# Recognition of a HicB family antitoxin by a minibinder

The target was a type II toxin-antitoxin system HicB family antitoxin from Gammaproteobacteria.

Target sequence: MLSYKGFLAQIEYEPKTDTLIGEVINAEDVLIFEGSSVKQLKQRFAAVIDDYLTMRSEEGLSNPRPLIGRFTVTLALEDQQKVVNAAAREDVGVQIWLNREIQELLSRFPDSRDCA

Starting minibinder, 69 residues: ELRVVVREREREPGRVRYLVRLSRGGISMFFYVYKNSDNLEVLVGRAVERLGVDVAEAVERVREALRRQ

The predicted pose of the binder on its target:
């Protein structure tokens, strides 16, 4: 996998076009790039990430951090059903619902950088 | 509703590379294409799978936006 500024990209060969296609796997949005050599692919990866961050800044959005952690939790079936039902009530996917609720929960705690 | 934005990013000998942004439902997708490249259907297909839109409609929307460039 390629890495740039904490973002990770998975690479596939596309026989229809005889090119390499990269897709970023840990961004909030979908980022895709292509190249005909490893050198070009690395350059285009960096370019799409830089353009993405620039466009978010121009739109007044916070620059996203790459997703750097994945936790696996084991839920009792009852709790799993509560999560599924809550997400369905709001017509969103379970992953989107969980990420939002965790961010809201975390907002009640001080920033870890202030603990120094 | 699907929004399509295209902008020129790089001129190469004999072709121009465009940055395409597709947006729907709070999700944005970014990729680069050449105006008349064979890979547009491949790239759009990978991108719109996440948006839940018809691939052929999205491809045509992108091609139309590229023609206006």
């Amino acid at each position: 996998m390629l890495s740039y500024k904490g973002f990770l990209a998975q690479i596939e060969y596309e026989p229809k076009t005889d090119t390499l296609i990269g897709e970023v796997i840990n961004a909030e949005d979908v980022l895709i790039f292509e190249g005909s050599s490893v050198k070009q692919l690395k350059q285009r990866f960096a370019a799409v990430i830089d353009d993405y961050l620039t466009m978010r800044s121009e739109e007044g959005l916070s620059n996203p951090r790459p997703l750097i952690g994945r936790f696996t939790v084991t839920l009792a079936l009852e709790d799993q059903q509560k999560v599924v039902n809550a997400a369905a009530r709001e017509d969103v996917g379970v992953q989107i619902w969980l990420n939002r609720e965790i961010q809201e929960l975390l907002s009640r705690f001080p920033d870890s950088r202030d603990c120094a | 509703e699907l929004r399509v934005v295209v902008r020129e990013r790089e001129r190469e000998p004999g072709r121009v590379r465009y940055l395409v942004r597709l947006s729907r439902g709070g999700i944005s997708m970014f990729f680069y294409v050449y105006k008349n490249s064979d890979n547009l259907e491949v790239l759009v297909g990978r991108a719109v799978e996440r948006l839940g839109v018809d691939v052929a409609e999205a491809v045509e929307r992108v091609r139309e936006a590229l023609r206006r460039q």

The site combined an exposed β-strand edge with an acidic sheet face and a largely acidic helix. The binder's third strand paired with the backbone of target V30 and I32. On one side, the binder's sheet met the target helix from R44 to E59. On the other, its first helix presented R46 and R50 to target E12, E14 and E23.

All structures were generated by a model, and binding effects were predicted by evaluating those interfaces, not measured.

## Round 1: Y34F+L43V

Y34F+L43V ranked lower than the starting design. No reliable pose emerged. Phenylalanine lacked the hydroxyl with which binder loop residue Y34 had hydrogen-bonded to target R44, while valine shortened a helix residue that had only grazed target I21, I32 and E34.

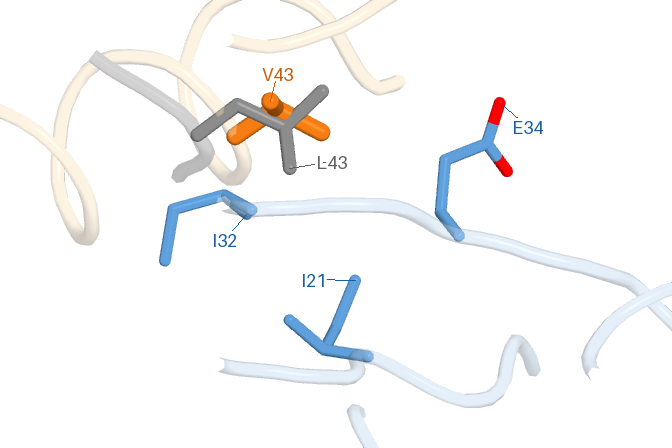
Binder L43V near target I21, I32 and E34, with the old side chain gray, the new one orange and target residues blue. Each close-up shows one of several predicted models, with close polar atoms joined by dashes; the text goes by what most predictions agree on, which may be fewer bonds.

## Round 2: Y32W+A47Y+R50V

Predicted binding was far weaker with Y32W+A47Y+R50V, and the binder's placement was uncertain. Binder Y32 had fitted against target A47, V48 and D51, and binder A47 had lain near target V30 and I32. Larger rings may have crowded both spots, while R50V removed the charge that had paired with target E23.

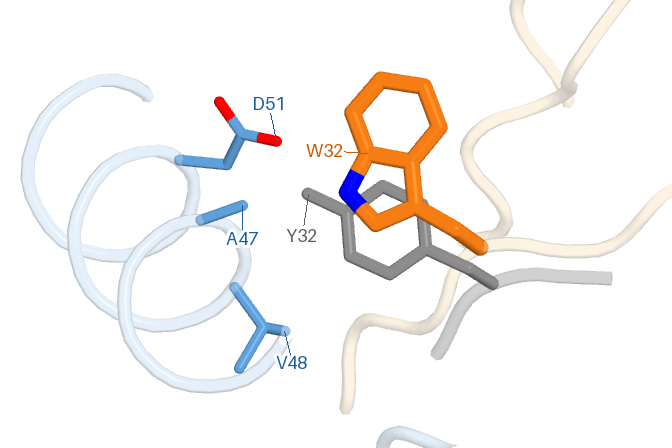
Binder Y32W, laid onto the earlier pose, beside target A47, V48 and D51.

## Round 3: R9V+F30Y+V48A

R9V+F30Y+V48A ranked far higher and became the running best. On the pairing strand, binder Y30 kept the backbone hydrogen bonds and the packing against target L31, Y52 and M55, and also reached target D29. Tyrosine plausibly suited a hydrophobic patch with a polar rim. Binder V9 gave up a salt bridge to target D51, and position 48 made no lasting contact. The gain could not be assigned to one replacement.

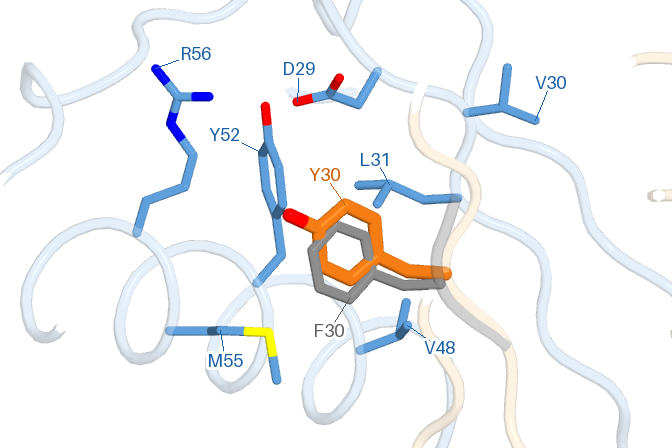
Binder F30Y among target D29, L31, Y52 and M55.

## Round 4: R7K+R21A+N39I

The predicted effect of R7K+R21A+N39I was strongly negative. Binder strand residues R7 and R21 had lain against target M55 and formed salt bridges with E58 and E59, while binder loop residue N39 had hydrogen-bonded to target E34. Disturbing these polar links may have mattered, but the new complex was too uncertain to interpret.

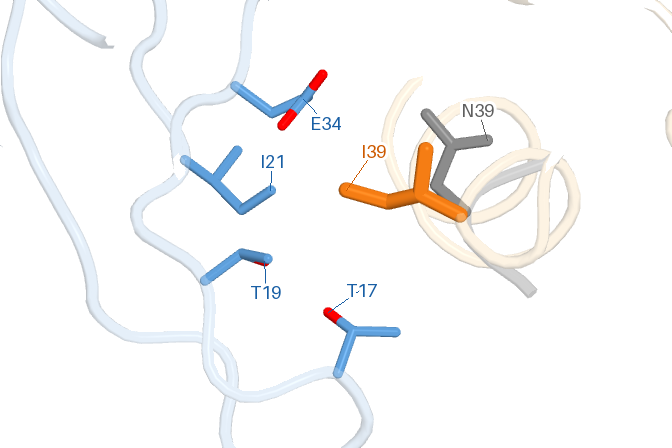
Binder N39I near target T17, T19, I21 and E34.

## Round 5: R21Q+N39K

R21Q+N39K ranked far lower, with no dependable pose. Neutral glutamine could not reproduce the salt bridge from binder R21 to target E59, and a new positive charge at position 39, previously beside target E34, evidently did not compensate.

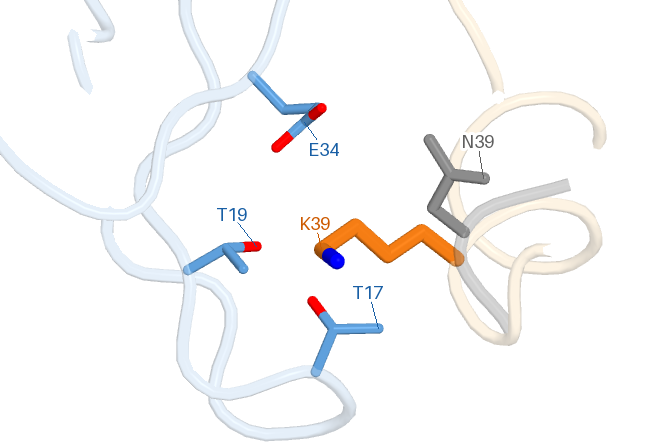
Binder N39K beside target T17, T19 and E34.

## Round 6: R21Q+Y34M+N39K

With R21Q+Y34M+N39K, predicted binding was again far weaker than for the running best. Methionine additionally removed the binder hydroxyl that had bonded to target R44. The geometry remained unresolved, as did each replacement's share of the loss.

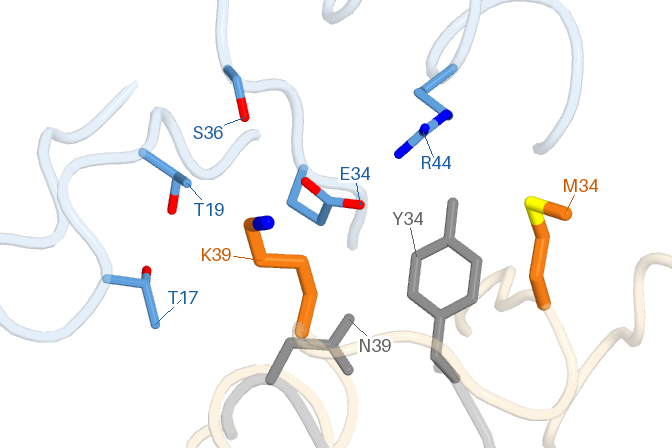
Binder N39K and Y34M with target T17, T19, E34, S36 and R44.

## Round 7: E10D+N39K

E10D+N39K had a large negative predicted effect. Binder K39 rested against target T19 and E34, losing asparagine's hydrogen bond without forming a salt bridge. Elsewhere, binder Y32 lost a hydrogen bond to the backbone of target V48. Since binder position 10 made no steady contact in either form, lysine was the likelier cause.

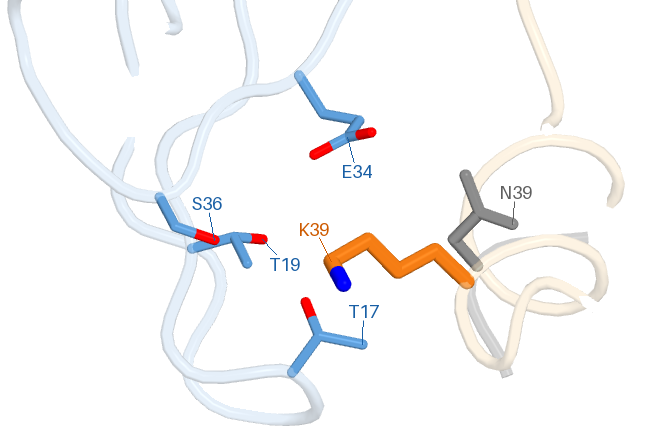
Binder N39K among target T17, T19, E34 and S36.

## Round 8: R21K+S28L+D38H

R21K+S28L+D38H ranked far below the running best and could not be placed reliably. Lysine kept the charge that had paired with target E59, but with less reach. Leucine added bulk where binder S28 had adjoined target D29 and V30, whereas binder D38 had only brushed target T17.

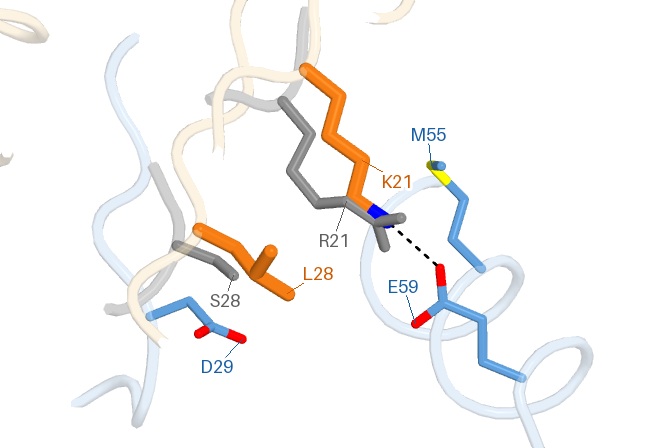
Binder S28L and R21K with target D29, M55 and E59.

## Round 9: Y30F+N39K+A48V

Predicted binding became much weaker with Y30F+N39K+A48V. Binder F30 retained tyrosine's contacts, and position 48 stayed off the interface. Binder K39 again touched target E34 without a hydrogen bond, adding to the suspicion against lysine, although the two reversions could also have contributed.

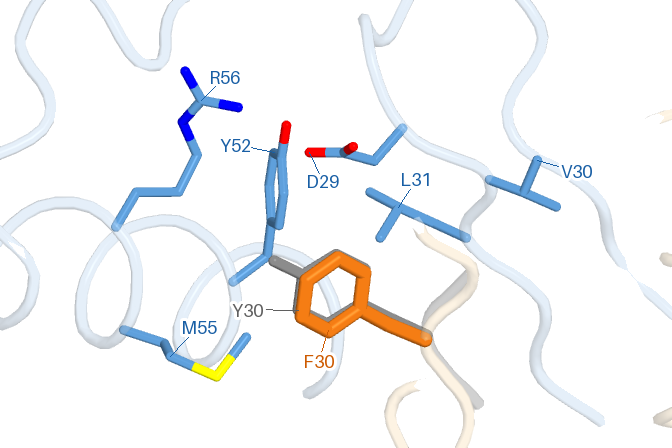
Binder Y30F among target D29, L31, Y52 and M55.

## Round 10: R17L+Y30L+V42L

R17L+Y30L+V42L ranked far lower. Binder L30 preserved strand pairing and hydrophobic packing but no longer reached target D29. Binder L42 lost target K16, and binder R7 lost target M55 and E58. These losses apparently outweighed any relief from removing the positive charge of binder R17 beside target R44.

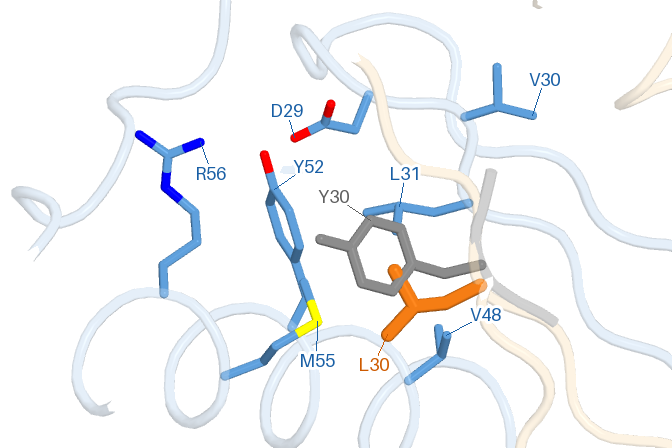
Binder Y30L with target D29, L31, Y52 and M55.

## Round 11: L19I+M29A

The predicted effect of L19I+M29A was positive, and both replacements entered the running best. These strand residues kept their partners: target D51 and M55 for I19, and target V30 for A29. Binder N39, L43 and R50 gained packing against target T17, E34 and E23, respectively, while binder R21 and S28 lost some. A strand-favoring isoleucine and a smaller residue at 29 may have let the surfaces settle together differently.

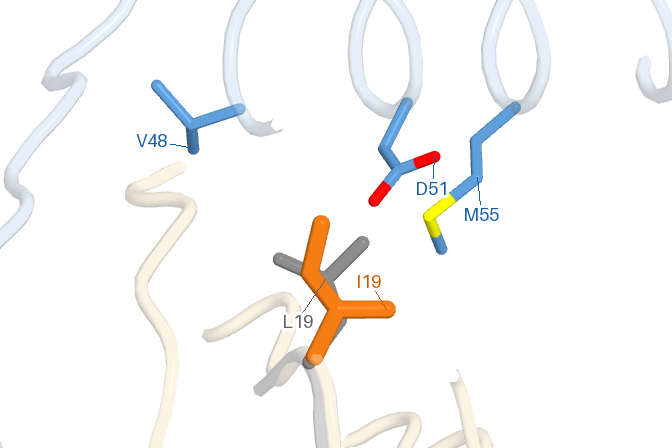
Binder L19I beside target V48, D51 and M55.

## Round 12: I19L+G25R+V53A

I19L+G25R+V53A left predicted binding essentially unchanged, and the running best was retained. Binder L19 kept target D51 but lost M55, which binder R21 now touched. Neither loop replacement made a steady contact. Position 19 thus appeared to tolerate either aliphatic isomer.

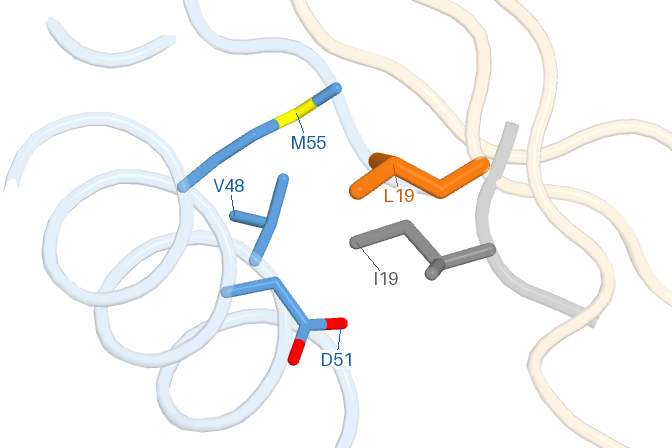
Binder I19L beside target V48, D51 and M55.

## Round 13: S28H+Y30D+L43R

S28H+Y30D+L43R ranked much lower. Binder D30 maintained strand pairing but lost target Y52 and M55, leaving a carboxylate by a hydrophobic patch. That probably cost more than was gained from binder H28 touching target D29 or binder R43 forming a salt bridge with target E34.

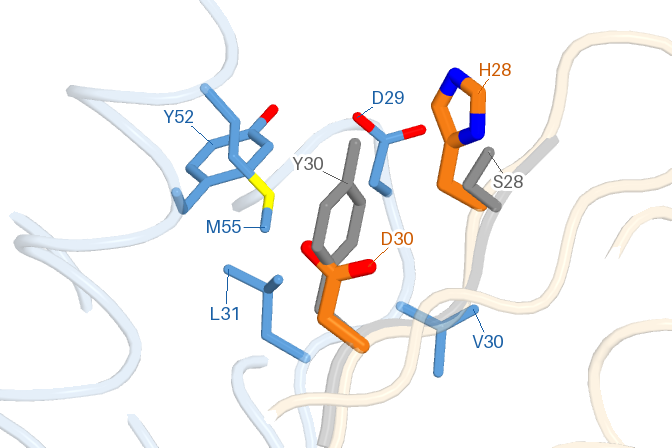
Binder Y30D and S28H near target D29, L31, Y52 and M55, with the old binder laid onto the new pose.

## Round 14: F31W+V42Y+R46N

For F31W+V42Y+R46N, the predicted effect was strongly negative. Binder W31 still lay against target I32, and binder Y42 hydrogen-bonded to target E14 while losing K16. The short, neutral N46 surrendered the binder helix's salt bridges to target E12 and E14, the most plausible source of the decline.

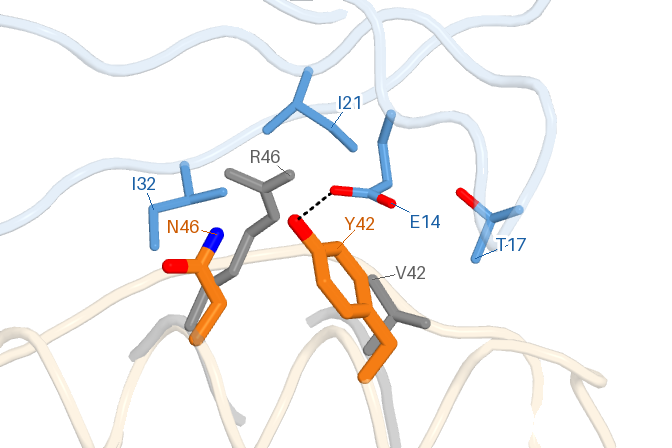
Binder V42Y and R46N near target E14, T17, I21 and I32, with the old binder laid onto the new pose.

## Round 15: V16T+R21Q+N39V

V16T+R21Q+N39V gave far weaker predicted binding. Binder Q21 lost contact with target E59, and binder V39 touched target T17 and E34 without asparagine's hydrogen bonds. Binder position 16 remained outside the interface. The result fitted a need for the R21 salt bridge, without isolating it.

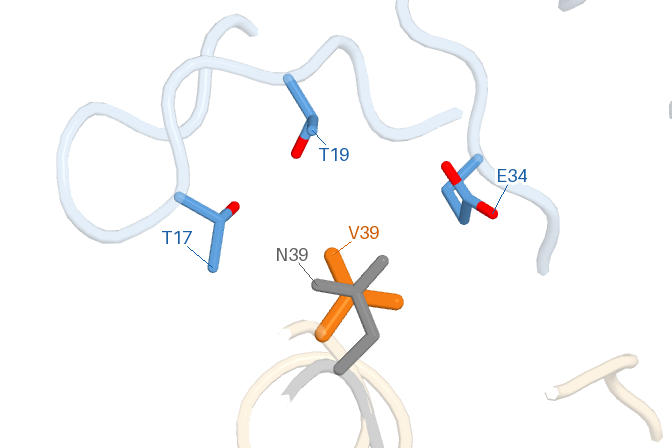
Binder N39V beside target T17, T19 and E34.

## Round 16: R21E+Y34F

R21E+Y34F ranked far lower. Glutamate at binder position 21 replaced attraction to target E59 with possible repulsion and made no stable contact. Binder F34 lost the hydrogen bond to target R44, and binder I19 lost its packing against target D51, suggesting a looser fit along the target helix.

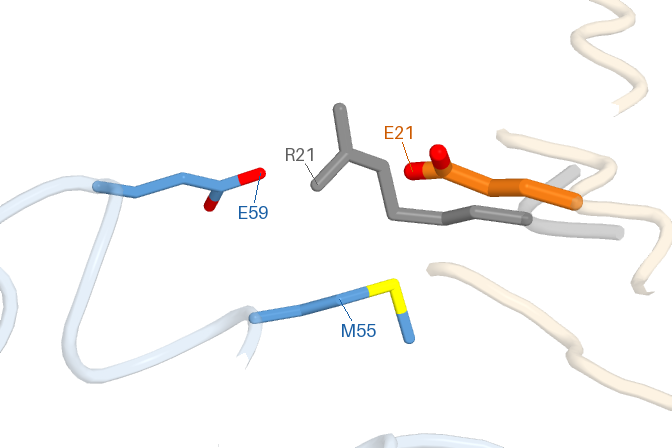
Binder R21E with target M55 and E59.

## Round 17: Y32F+R46K

Y32F+R46K had a large negative predicted effect. Binder F32 lay against target A47, V48 and D51 without tyrosine's hydrogen bonds. Binder K46 still touched target I21 but bridged to neither E12 nor E14. Charge alone seemed insufficient there, perhaps because arginine's longer reach and broad guanidinium group were needed to span the carboxylates.

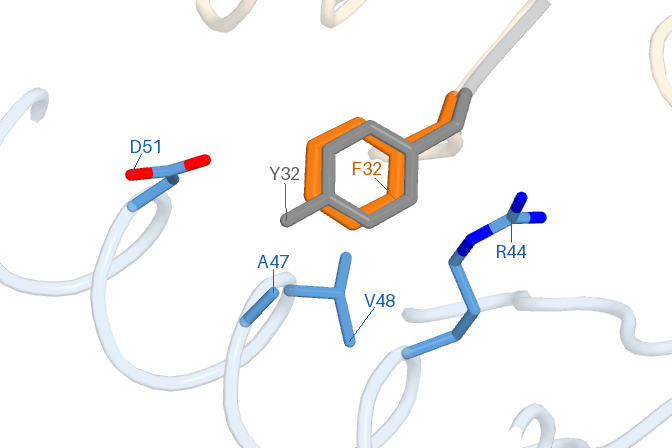
Binder Y32F among target R44, A47, V48 and D51.

## Round 18: R15Q+Y32I+N39V

Predicted binding was stronger with R15Q+Y32I+N39V, which became the running best. Binder Q15 removed a positive charge near target R44, and binder R17 also left that residue. Binder I32 packed against target A47, V48 and D51, and binder V39 against target E34, both without the former hydrogen bonds. Binder V5, R7 and V9 gained contacts along the target helix.

Reduced repulsion and better packing may both have helped. The lost hydrogen bonds were dispensable here, which pointed toward R21Q and R46K as the liabilities in rounds 15 and 17.

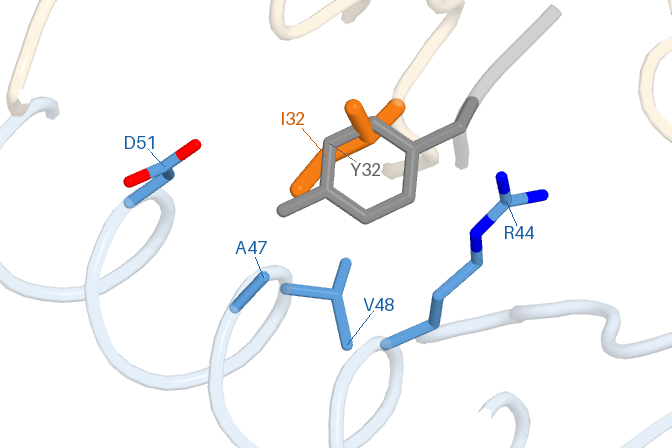
Binder Y32I among target R44, A47, V48 and D51.

## Round 19: R17H+A29N+R50W

R17H+A29N+R50W ranked far lower. The salt bridges from binder R17 to target D51 and from binder R50 to target E23 both gave way to hydrogen bonds, while binder N29 still touched target V30. Losing charge pairing on both flanks of this acidic site was the likely cost.

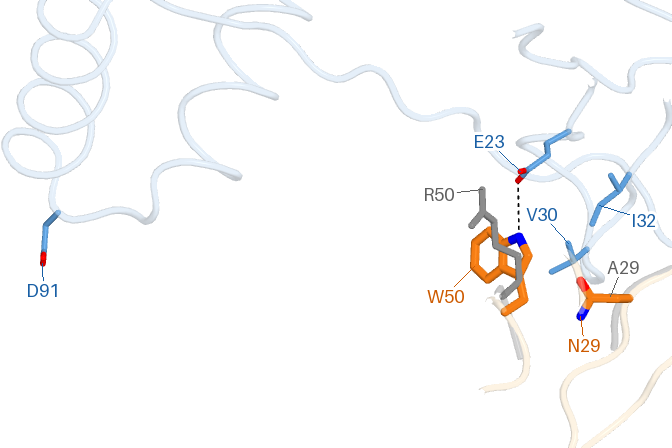
Binder R50W and A29N with target E23, V30, I32 and D91.

## The final design and what the target favors

The best design came from round 18. It carried R9V+R15Q+L19I+M29A+F30Y+Y32I+N39V+V48A, ranked far higher than the start and had a confidently modelled interface.

Final sequence: ELRVVVREVEREPGQVRYIVRLSRGGISAYFIVYKNSDVLEVLVGRAAERLGVDVAEAVERVREALRRQ

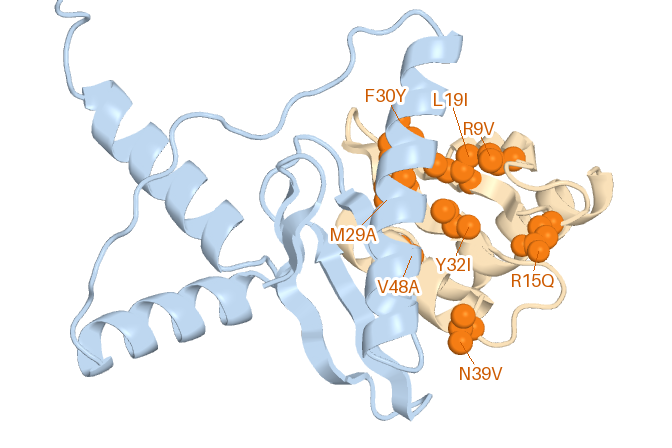
The final complex, with the target pale blue, the binder pale orange and side chains that differ from the start as orange spheres.

The predictions favor a binder strand that pairs, through positions 28 and 30, with the backbone of target V30 and I32. Binder position 30 is best served by an aromatic ring, here tyrosine, against target L31, Y52 and M55. Aliphatic side chains at binder 19 and 32 suit the target helix, alanine suffices at 29, and valine is accommodated at 39.

Around this core, the predictions favor arginines facing carboxylates: binder R46 with target E12 and E14, binder R50 with target E23, binder R7 and R21 with target E59, and binder R11 and R17 with target D51. Near target R44, a neutral residue at binder 15 appears preferable.

The predictions disfavor replacing binder R21, R46 or R50, even with lysine at 21 or 46, as well as placing lysine at 39 or leucine or aspartate at 30. Because every round combined replacements, these preferences remain inferences from the pattern of results.